# Designing a minibinder for a bacterial flavoprotein domain-containing protein

The target is a flavoprotein domain-containing protein from bacteria.

Target sequence: MSNMAASPGAHLILGVTGASGMHASRLLVEKSSWPIDLVTSRWGREVAGTEIGGIDAIEAKAARVFAPDDLYAPLSSGSVPSAGMVVLPCSAHTLAQMAAGLGDSLITRAAHCQMKERRPLIVCLREAPLTLIDLENARRIAAAGAVIMPMCPPFFMFAGSDPQSVSMDALLEAFVDRVLALVGQQAARTWEDVR

Starting binder sequence: GRYDDDDVIFNRENLELWVEMARQAPPGKAEIYIETLIAFARFLKKGKDEESREIAREALRIARELAKDMKDSDRSERFEKIIDELEDA

In silico complex, binder last:
């Protein structure tokens, strides 16, 4: 395998946007074996305040933290290496911006770079109810190479387990482990380990 | 909770869009969409109306077709087993 195709020292970009699901974002930063470059949208910061007492818990574990309007950050350039990007949670608003090709925020600019460079881009969509507009937007970025992973109960966990026997914490960990696996990181836990 | 089944809305139009995403997925990435179809089918089987059960059956049928088209025969077989178990329930 070529070092040009994968760099063990590259940072994973985490975009945190304004939707529920901040416990998953915190778990991802805690469980990632790759250094995290964190960008939190303004509304993501507000939701983190409500759900987990503030974004500080996530920022403290990130390797680097960038402002959401810092369009001169290294993340805004495809020539700067990354291990890929996770948007967790991804709001319907951010999804629409990505699908329209808008790059007026660092999160959407960085996501665009991953698609251009054919790097992993995992979009953890948190919106309920989902409209057809939301799903058309998801389809467009999936066609550009992104993976859409809805923030419903981790779907692979129902493949071999009785859902009534699985704690909510275990479901959340399995979801995060799956996201980390999708970007090419070895997961500490798999759906087969949830019993 | 924030992940309970009341937050999931799945209808025939949503099914069609998920199928499109699965069919256009890059190699090695189709399985997440197959897993999504299976999970939505599992939620829809909890529904008491015939429309939900029909959509669940359709989602599983399509998930099986997509799994059979996978190049990784081991993963394809595992998905087919899971689908068989759900259809028997």
């Amino acid at each position: 395998m070529s070092n040009m195709a994968a760099s063990p020292g590259a940072h994973l970009i985490l975009g945190v946007t304004g939707a529920s699901g901040m416990h998953a974002s915190r778990l991802l930063v805690e469980k990632s074996s790759w250094p995290i470059d964190l960008v939190t949208s303004r509304w993501g910061r507000e939701v983190a305040g409500t759900e987990i007492g503030g974004i500080d818990a996530i920022e403290a574990k990130a390797a680097r933290v960038f402002a959401p309007d810092d369009l001169y950050a290294p993340l805004s350039s495809g020539s700067v290496p990354s291990a890929g990007m996770v948007v967790l949670p991804c709001s319907a608003h951010t999804l629409a911006q990505m699908a329209a090709g808008l790059g007026d925020s660092l999160i959407t600019r960085a996501a665009h770079c991953q698609m251009k460079e054919r790097r992993p881009l995992i979009v953890c969509l948190r919106e309920a109810p989902l409209t057809l507009i939301d799903l058309e937007n998801a389809r467009r970025i999936a066609a550009a190479g992104a993976v859409i992973m809805p923030m419903c109960p981790p779907f692979f966990m129902f493949a071999g387990s009785d859902p009534q026997s699985v704690s909510m914490d275990a479901l959340l960990e399995a979801f995060v482990d799956r996201v980390l696996a999708l970007v090419g990181q070895q997961a500490a836990r798999t759906w087969e380990d949830v019993r | 909770g924030r992940y309970d089944d009341d937050d999931v809305i799945f209808n025939r139009e949503n099914l069609e869009l998920w199928v499109e995403m699965a069919r256009q997925a890059p190699p090695g990435k189709a399985e997440i969409y197959i897993e999504t179809l299976i999970a939505f089918a599992r939620f829809l089987k909890k529904g008491k109306d015939e429309e939900s059960r029909e959509i669940a059956r359709e989602a599983l049928r399509i998930a099986r077709e997509l799994a059979k088209d996978m190049k990784d025969s081991d993963r394809s077989e595992r998905f087919e087993k899971i689908i068989d178990e759900l259809e028997d329930a």

All structures and binding outcomes described here are predicted by computation, not measured.

## Gln24 to Leu

What happens when Gln24, in the starting binder's first helix, becomes Leu?

The variant is predicted to bind better and becomes the baseline, the design on which further mutations are made and judged. Both side chains rest against the target's Ala143. Since the partner is the same, the gain probably comes from matching a nonpolar side chain to alanine's methyl group.

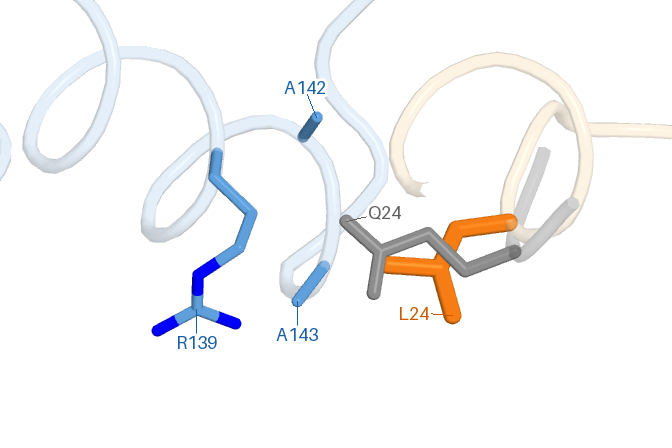
Gln24 to Leu, with the old side chain in gray, the new one in orange, and target residues Arg139, Ala142 and Ala143 in blue. The close-ups each come from a single predicted structure, whose polar contacts are dashed; a bond that most other predictions lack is treated as absent in the text.

## Lys29 to Pro

How does the binder fare with Pro in place of Lys29 in its second helix?

Computed binding goes down, so Lys29 stays. Either residue touches the target's Val147 and Leu182, and the contacts alone do not explain the loss. Proline lacks a backbone amide hydrogen and restricts backbone geometry, which may unsettle this helix.

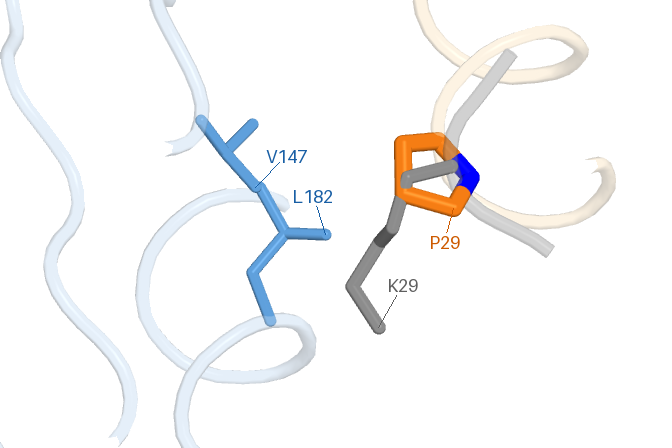
Lys29 to Pro beside target residues Val147 and Leu182.

## Tyr33 to His

What follows from changing Tyr33 to His, further along the binder's second helix?

Predicted binding is reduced, and the baseline keeps Tyr33. The tyrosine lies against the target's Ile148 and hydrogen bonds to its backbone. The His variant cannot be placed reliably, so its contacts are unknown, but the shorter side chain may fail to reach that backbone.

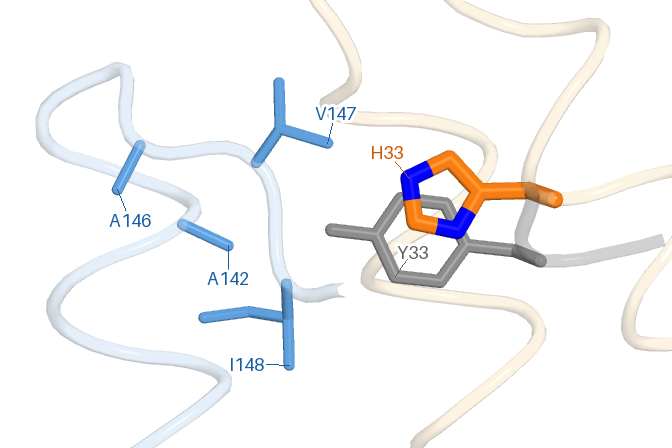
Tyr33 to His with target residues Ala142, Ala146, Val147 and Ile148.

## Tyr3 to Phe

Tyr3 sits in the binder's N-terminal loop. What is the effect of making it Phe?

The mutation is computed to be favorable and is carried forward. Tyr3 only grazes the target's Pro153, whereas Phe3 settles against both Cys152 and Pro153. Without a hydroxyl that needs water or a hydrogen-bond partner, the ring may sit more easily on this nonpolar surface.

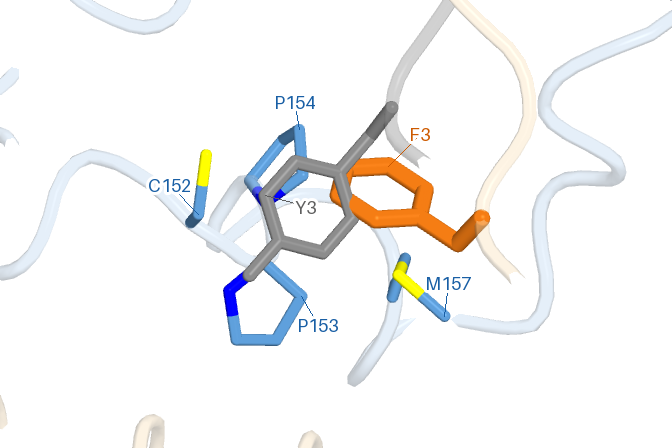
Tyr3 to Phe near target residues Cys152, Pro153, Pro154 and Met157, with the old binder laid onto the new pose.

## Leu17 to Tyr and Glu35 to Asp

What if the binder's first helix takes Leu17 to Tyr while its second takes Glu35 to Asp?

Computed binding goes up, and both mutations enter the baseline. Tyr17 keeps leucine's contacts with the target's Leu135, Glu136 and Arg139, reaches Leu132 as well, and hydrogen bonds to Glu136. Asp35 preserves a salt bridge to target Arg178 and a hydrogen bond to Trp191, but gives up Phe158.

Elsewhere, binder Tyr33 gains target Val147 and binder Ala39 gains target Phe156. Binder Arg42 loses a hydrogen bond to the target backbone, while binder Arg75 no longer sits near the like-charged Arg178. Tyrosine's wider reach is a plausible contributor, but neither mutation is tested alone.

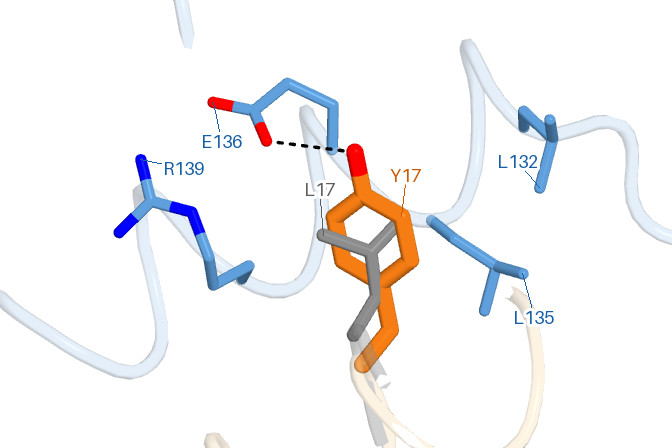
Leu17 to Tyr with target residues Leu132, Leu135, Glu136 and Arg139.

## Leu24 to Val

How does changing the binder's Leu24 to Val affect the prediction?

This variant is predicted to bind worse, so Leu24 remains. Val24 touches the target's Ala142 instead of Ala143, the binder repositions, and its Tyr33 loses target Val147. With Leu favored over both Gln and Val, the position seems to need reach as well as nonpolar character; valine's lower helix propensity may also matter.

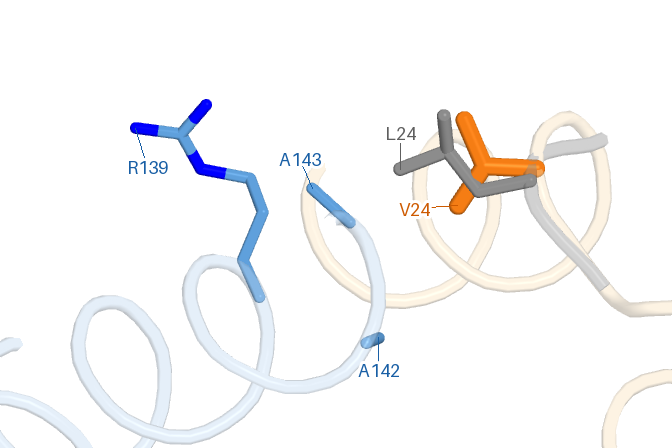
Leu24 to Val beside target residues Arg139, Ala142 and Ala143.

## Tyr33 to Arg

What comes of replacing the binder's Tyr33 with Arg?

Computed binding drops sharply, and the mutation is discarded. Tyr33 contacts the target's Val147 and Ile148 and bonds to the Ile148 backbone, while the variant has no dependable placement. Arginine is long and can donate hydrogen bonds, but a flexible, charged side chain probably suits these nonpolar neighbors poorly.

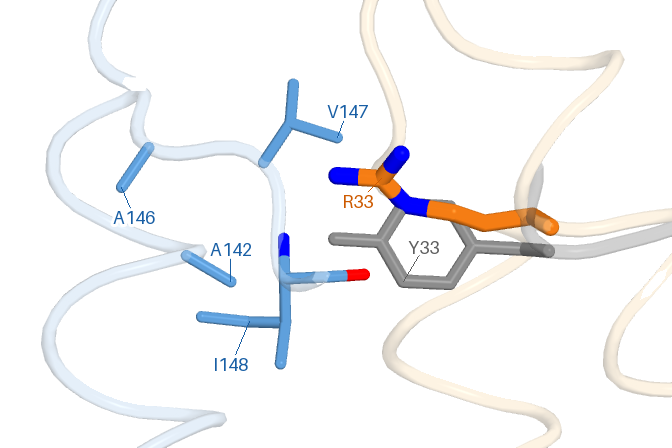
Tyr33 to Arg, laid onto the earlier pose, with target residues Ala142, Ala146, Val147 and Ile148.

## Glu20 to Met and Ile32 to Glu

What do Glu20 to Met and Ile32 to Glu, in the binder's first and second helices, do together?

The pair is computed to be strongly unfavorable, leaving the baseline as it is. Glu20 forms a salt bridge with the target's Arg139, and Ile32 leans on its Met149. The variant's arrangement is too uncertain to assign contacts. Removing a charge pair could hurt, as could putting a carboxylate beside methionine, and the two effects cannot be separated.

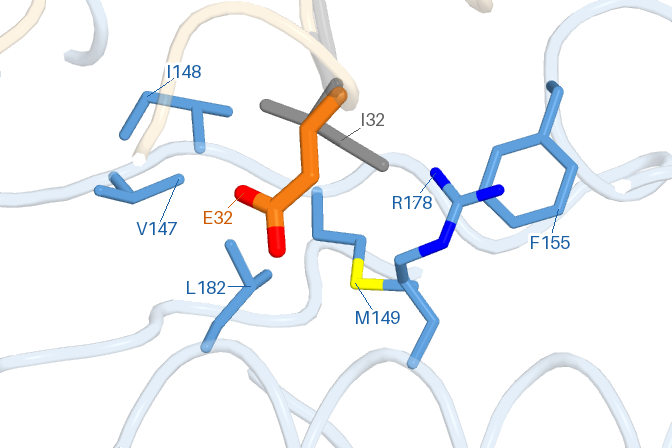
Ile32 to Glu, laid onto the earlier pose, with target residues including Met149, Arg178 and Leu182.

## Tyr17 to Arg and Arg42 to Phe

How does the binder respond to Tyr17 to Arg combined with Arg42 to Phe in its second helix?

Predicted binding is greatly reduced, and neither mutation is kept. Tyr17 spans the target's Leu132, Leu135, Glu136 and Arg139, whereas binder Arg42 has no consistent partner. No reliable complex emerges for the variant. Losing the ring and bringing a positive charge near target Arg139 is a reasonable explanation, though Phe42 may contribute.

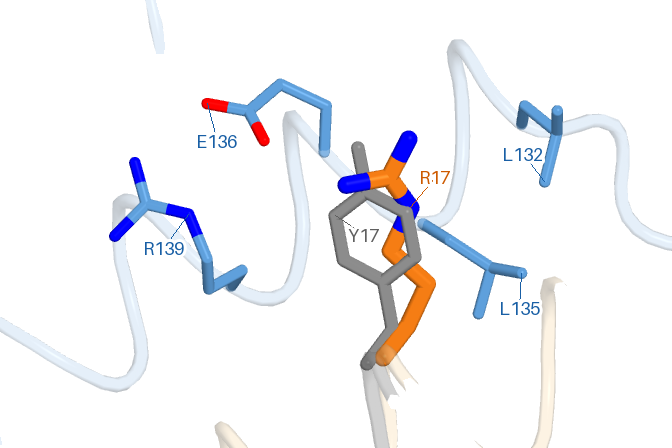
Tyr17 to Arg, laid onto the earlier pose, with target residues Leu132, Leu135, Glu136 and Arg139.

## Tyr33 to Ala

What is the result of changing the binder's Tyr33 to Ala?

The variant is predicted to bind far worse, so Tyr33 is retained. Alanine holds neither the contacts with target Val147 and Ile148 nor the hydrogen bond. The binder also moves, parting its Ala39 from target Phe156. Together with His and Arg, this suggests that the site favors a large ring with a hydrogen-bonding tip.

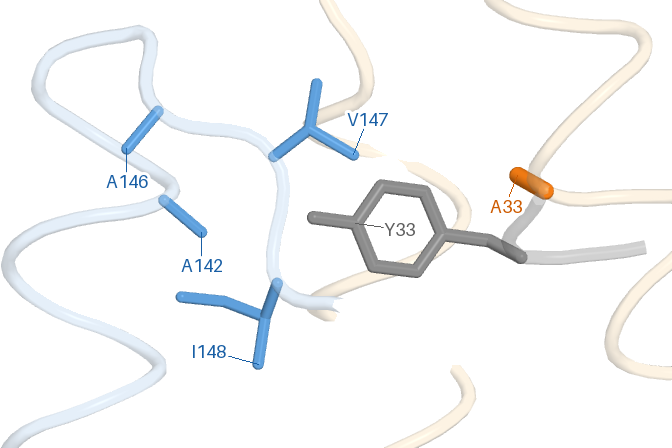
Tyr33 to Ala with target residues Ala142, Ala146, Val147 and Ile148.

## Tyr17 to Arg and Arg42 to Tyr

What happens when the binder pairs Tyr17 to Arg with Arg42 to Tyr?

Computed binding falls steeply, and the baseline stands. The ring that covers target Leu132 and Leu135 is gone, along with the hydroxyl that bonds to Glu136, and the variant's position is unresolved. Both variants carrying Arg17 fare similarly, which points toward that mutation, although both also replace Arg42 with an aromatic residue.

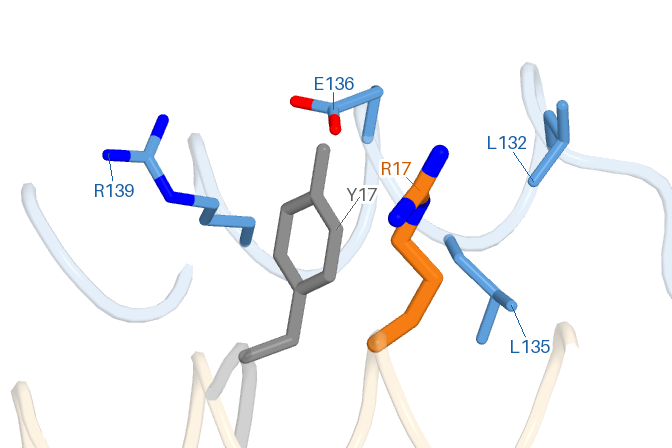
Tyr17 to Arg beside target residues Leu132, Leu135, Glu136 and Arg139.

## Asp6 to Gly and Ile32 to Ala

What is the combined effect of Asp6 to Gly in the binder's loop and Ile32 to Ala in its second helix?

Predicted binding is improved, and this variant becomes the baseline. Neither Asp6 nor Gly6 engages the target consistently. Ala32 touches target Leu182, where Ile32 touches Met149. The binder resettles, losing contacts between its Pro26 and target Val147 and between its Lys29 and target Leu182.

These contacts offer no clear reason for the gain. A more flexible loop or less bulk at position 32 might allow a better fit, but neither change is isolated.

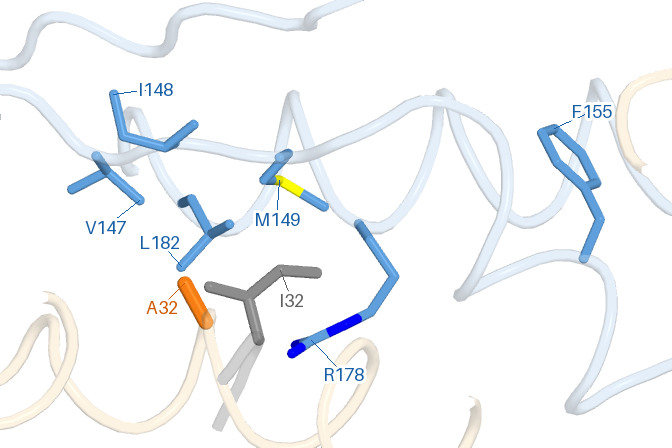
Ile32 to Ala with target residues including Met149, Arg178 and Leu182.

## Asp7 to Met

How does the design fare when Asp7, in the same binder loop, becomes Met?

It is predicted to bind better, and Met7 is adopted. Asp7 forms a salt bridge with target Arg126 in the starting design but has no lasting partner in the baseline. Met7 nestles among the target's Leu125, Arg126, Glu127, Ala128, Leu130, Pro150 and Cys152, and its backbone hydrogen bonds to that of Leu130.

As the binder adjusts, its Phe3, Trp18 and Arg78 pick up target Pro153, Leu130 and Trp191, respectively. The flexible, nonpolar methionine appears to anchor the loop in a site where aspartate would be costly to bury.

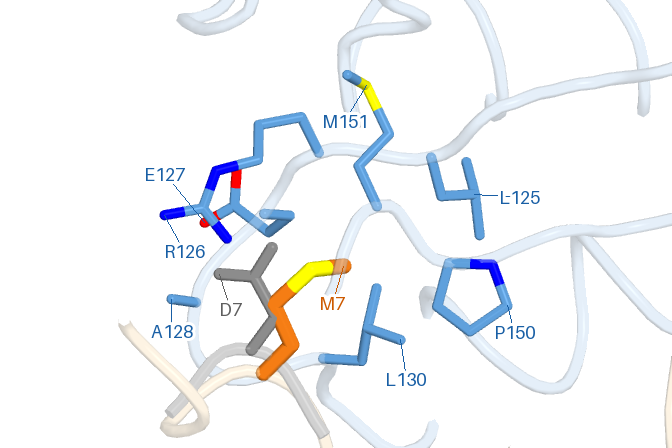
Asp7 to Met among target residues including Leu125, Arg126, Leu130 and Pro150.

## Phe3 to Tyr and Lys29 to Ile

What follows when the binder carries both Phe3 to Tyr and Lys29 to Ile?

The combination is computed to be highly unfavorable and is dropped. Phe3 by now lies against the target's Pro153, Met168, Leu171 and Leu172, while Tyr3 meets Phe158 instead. Ile29 keeps target Val147 but lacks lysine's contact with Leu182 and its hydrogen bond to that residue's backbone.

In the altered arrangement, binder Val8 and Ile9 gain contacts, but Met7 loses target Leu125, Arg126 and the bond to Leu130. The earlier preference for Phe3 suggests that the hydroxyl accounts for part of the loss.

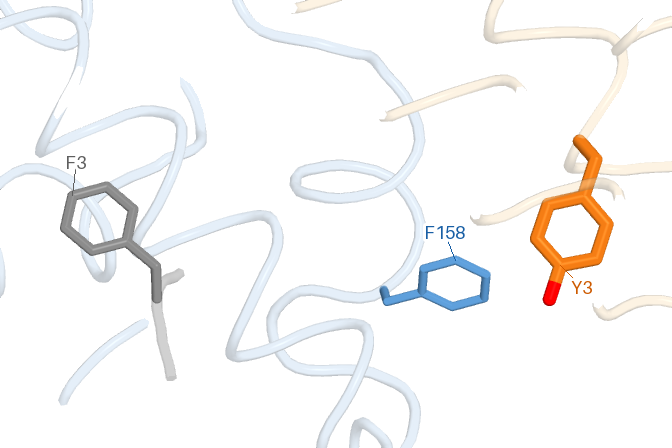
Phe3 to Tyr near target residue Phe158, with the old binder laid onto the new pose.

## Ile9 to Asn and Arg75 to Leu

What do Ile9 to Asn in the binder's loop and Arg75 to Leu in its fourth helix bring about?

Computed binding goes down by a wide margin, so both are set aside. Ile9 rests on the target's Pro129, which Asn9 merely brushes. Leu75 removes a like-charge approach to target Arg178, but also the contact with it. Binder Met7, Tyr17 and Trp18 lose target Leu125, Leu132 and Leu130, respectively. Any relief from repulsion is apparently outweighed by looser packing.

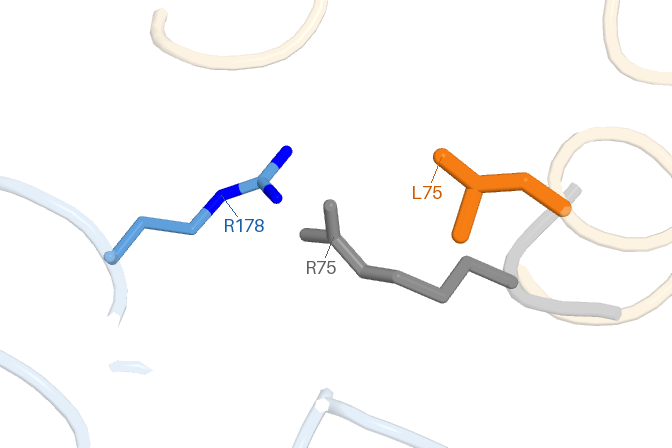
Arg75 to Leu with target residue Arg178.

## Gly6 to Arg and Ile9 to Gly

How do Gly6 to Arg and Ile9 to Gly, both in the binder's loop, change the outcome?

The variant is predicted to bind much worse, and the baseline is unchanged. Gly6 skims the target's Ala128 and Pro129, and Ile9 sits against Pro129, but neither replacement finds a regular partner. The binder is displaced, and its Met7 loses target Leu125, Arg126 and the bond to Leu130. Either mutation could disturb the loop shape that seats Met7.

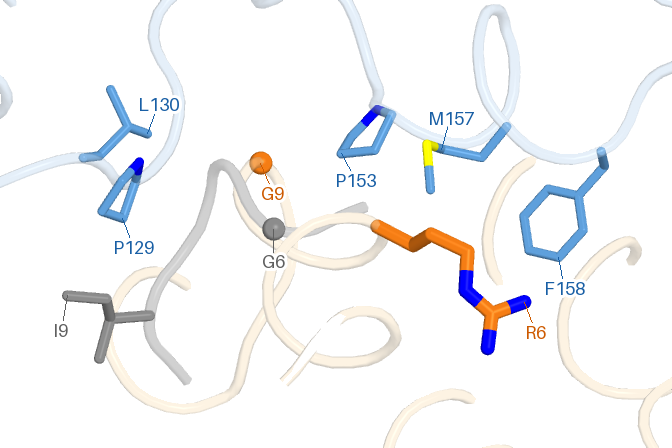
Gly6 to Arg and Ile9 to Gly with target residues including Pro129, Leu130 and Pro153.

## Ile9 to Phe and Ala32 to Ile

What happens with Ile9 to Phe in the binder's loop alongside Ala32 to Ile in its second helix?

Predicted binding is severely reduced, so Ile9 and Ala32 stay. Phe9 leaves the target's Pro129 for Ala128, Leu130, Cys152 and Pro153, and Ile32 adds target Met149 and Arg178 to Leu182. The binder reorients and its Val8, Phe10 and Asp35 gain contacts, yet its Phe3 loses target Pro153 and Met168, and its Met7 loses target Leu125. Phe9 may compete for the surface those two residues use, though the bulk of Ile32 could also be responsible.

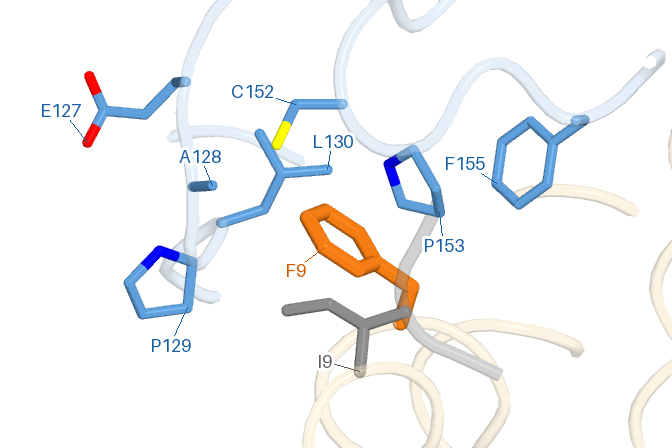
Ile9 to Phe near target residues including Ala128, Pro129, Leu130, Cys152 and Pro153, with the old binder laid onto the new pose.

## The resulting design

The best design overall is the baseline established by Asp7 to Met. It also carries Tyr3 to Phe, Asp6 to Gly, Leu17 to Tyr, Gln24 to Leu, Ile32 to Ala and Glu35 to Asp. It is predicted to bind far better than the starting binder, with a confidently modelled interface.

Final binder sequence: GRFDDGMVIFNRENLEYWVEMARLAPPGKAEAYIDTLIAFARFLKKGKDEESREIAREALRIARELAKDMKDSDRSERFEKIIDELEDA

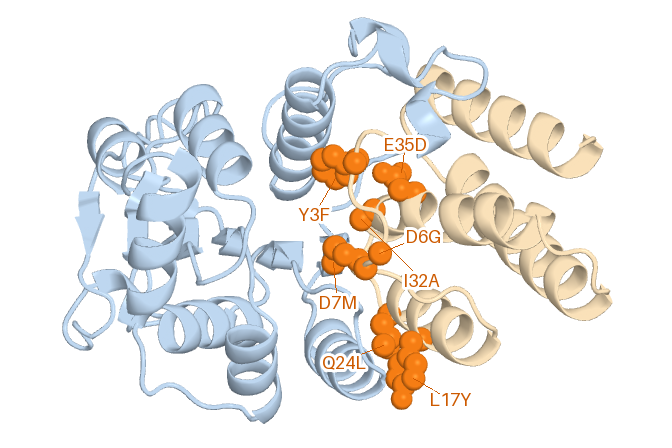
The whole final complex, with the target in pale blue, the binder in pale orange, and side chains that differ from the start as orange spheres.

## What this target wants from a binder

The predictions favor nonpolar anchors in the binder's N-terminal loop: Phe3 against target Pro153, Met168, Leu171 and Leu172, and Met7 along the target stretch from Leu125 to Leu130. Binder Ile9 appears to support them from its place on target Pro129.

On the binder's first helix, they favor Leu24 beside target Ala142 and Ala143. The best design also lays Tyr17 across target Leu132 and Leu135, sets Trp18 and Met21 against target Ile148, and pairs Glu20 with target Arg139. On the second helix, Tyr33 is preferred to every replacement tried, offering a ring and a hydrogen bond to the target's Ile148 backbone. Binder Lys29 and a small Ala32 meet target Leu182, while an acidic residue at binder position 35 pairs with target Arg178.

The predictions argue against Tyr3, Val24 and Pro29 in the binder, and against His, Arg or Ala at position 33. Arg17, Glu32, loss of Glu20 and replacement of Ile9 also look risky, though that evidence comes only from paired mutations. New contacts elsewhere do not appear to compensate for unseating Phe3 and Met7.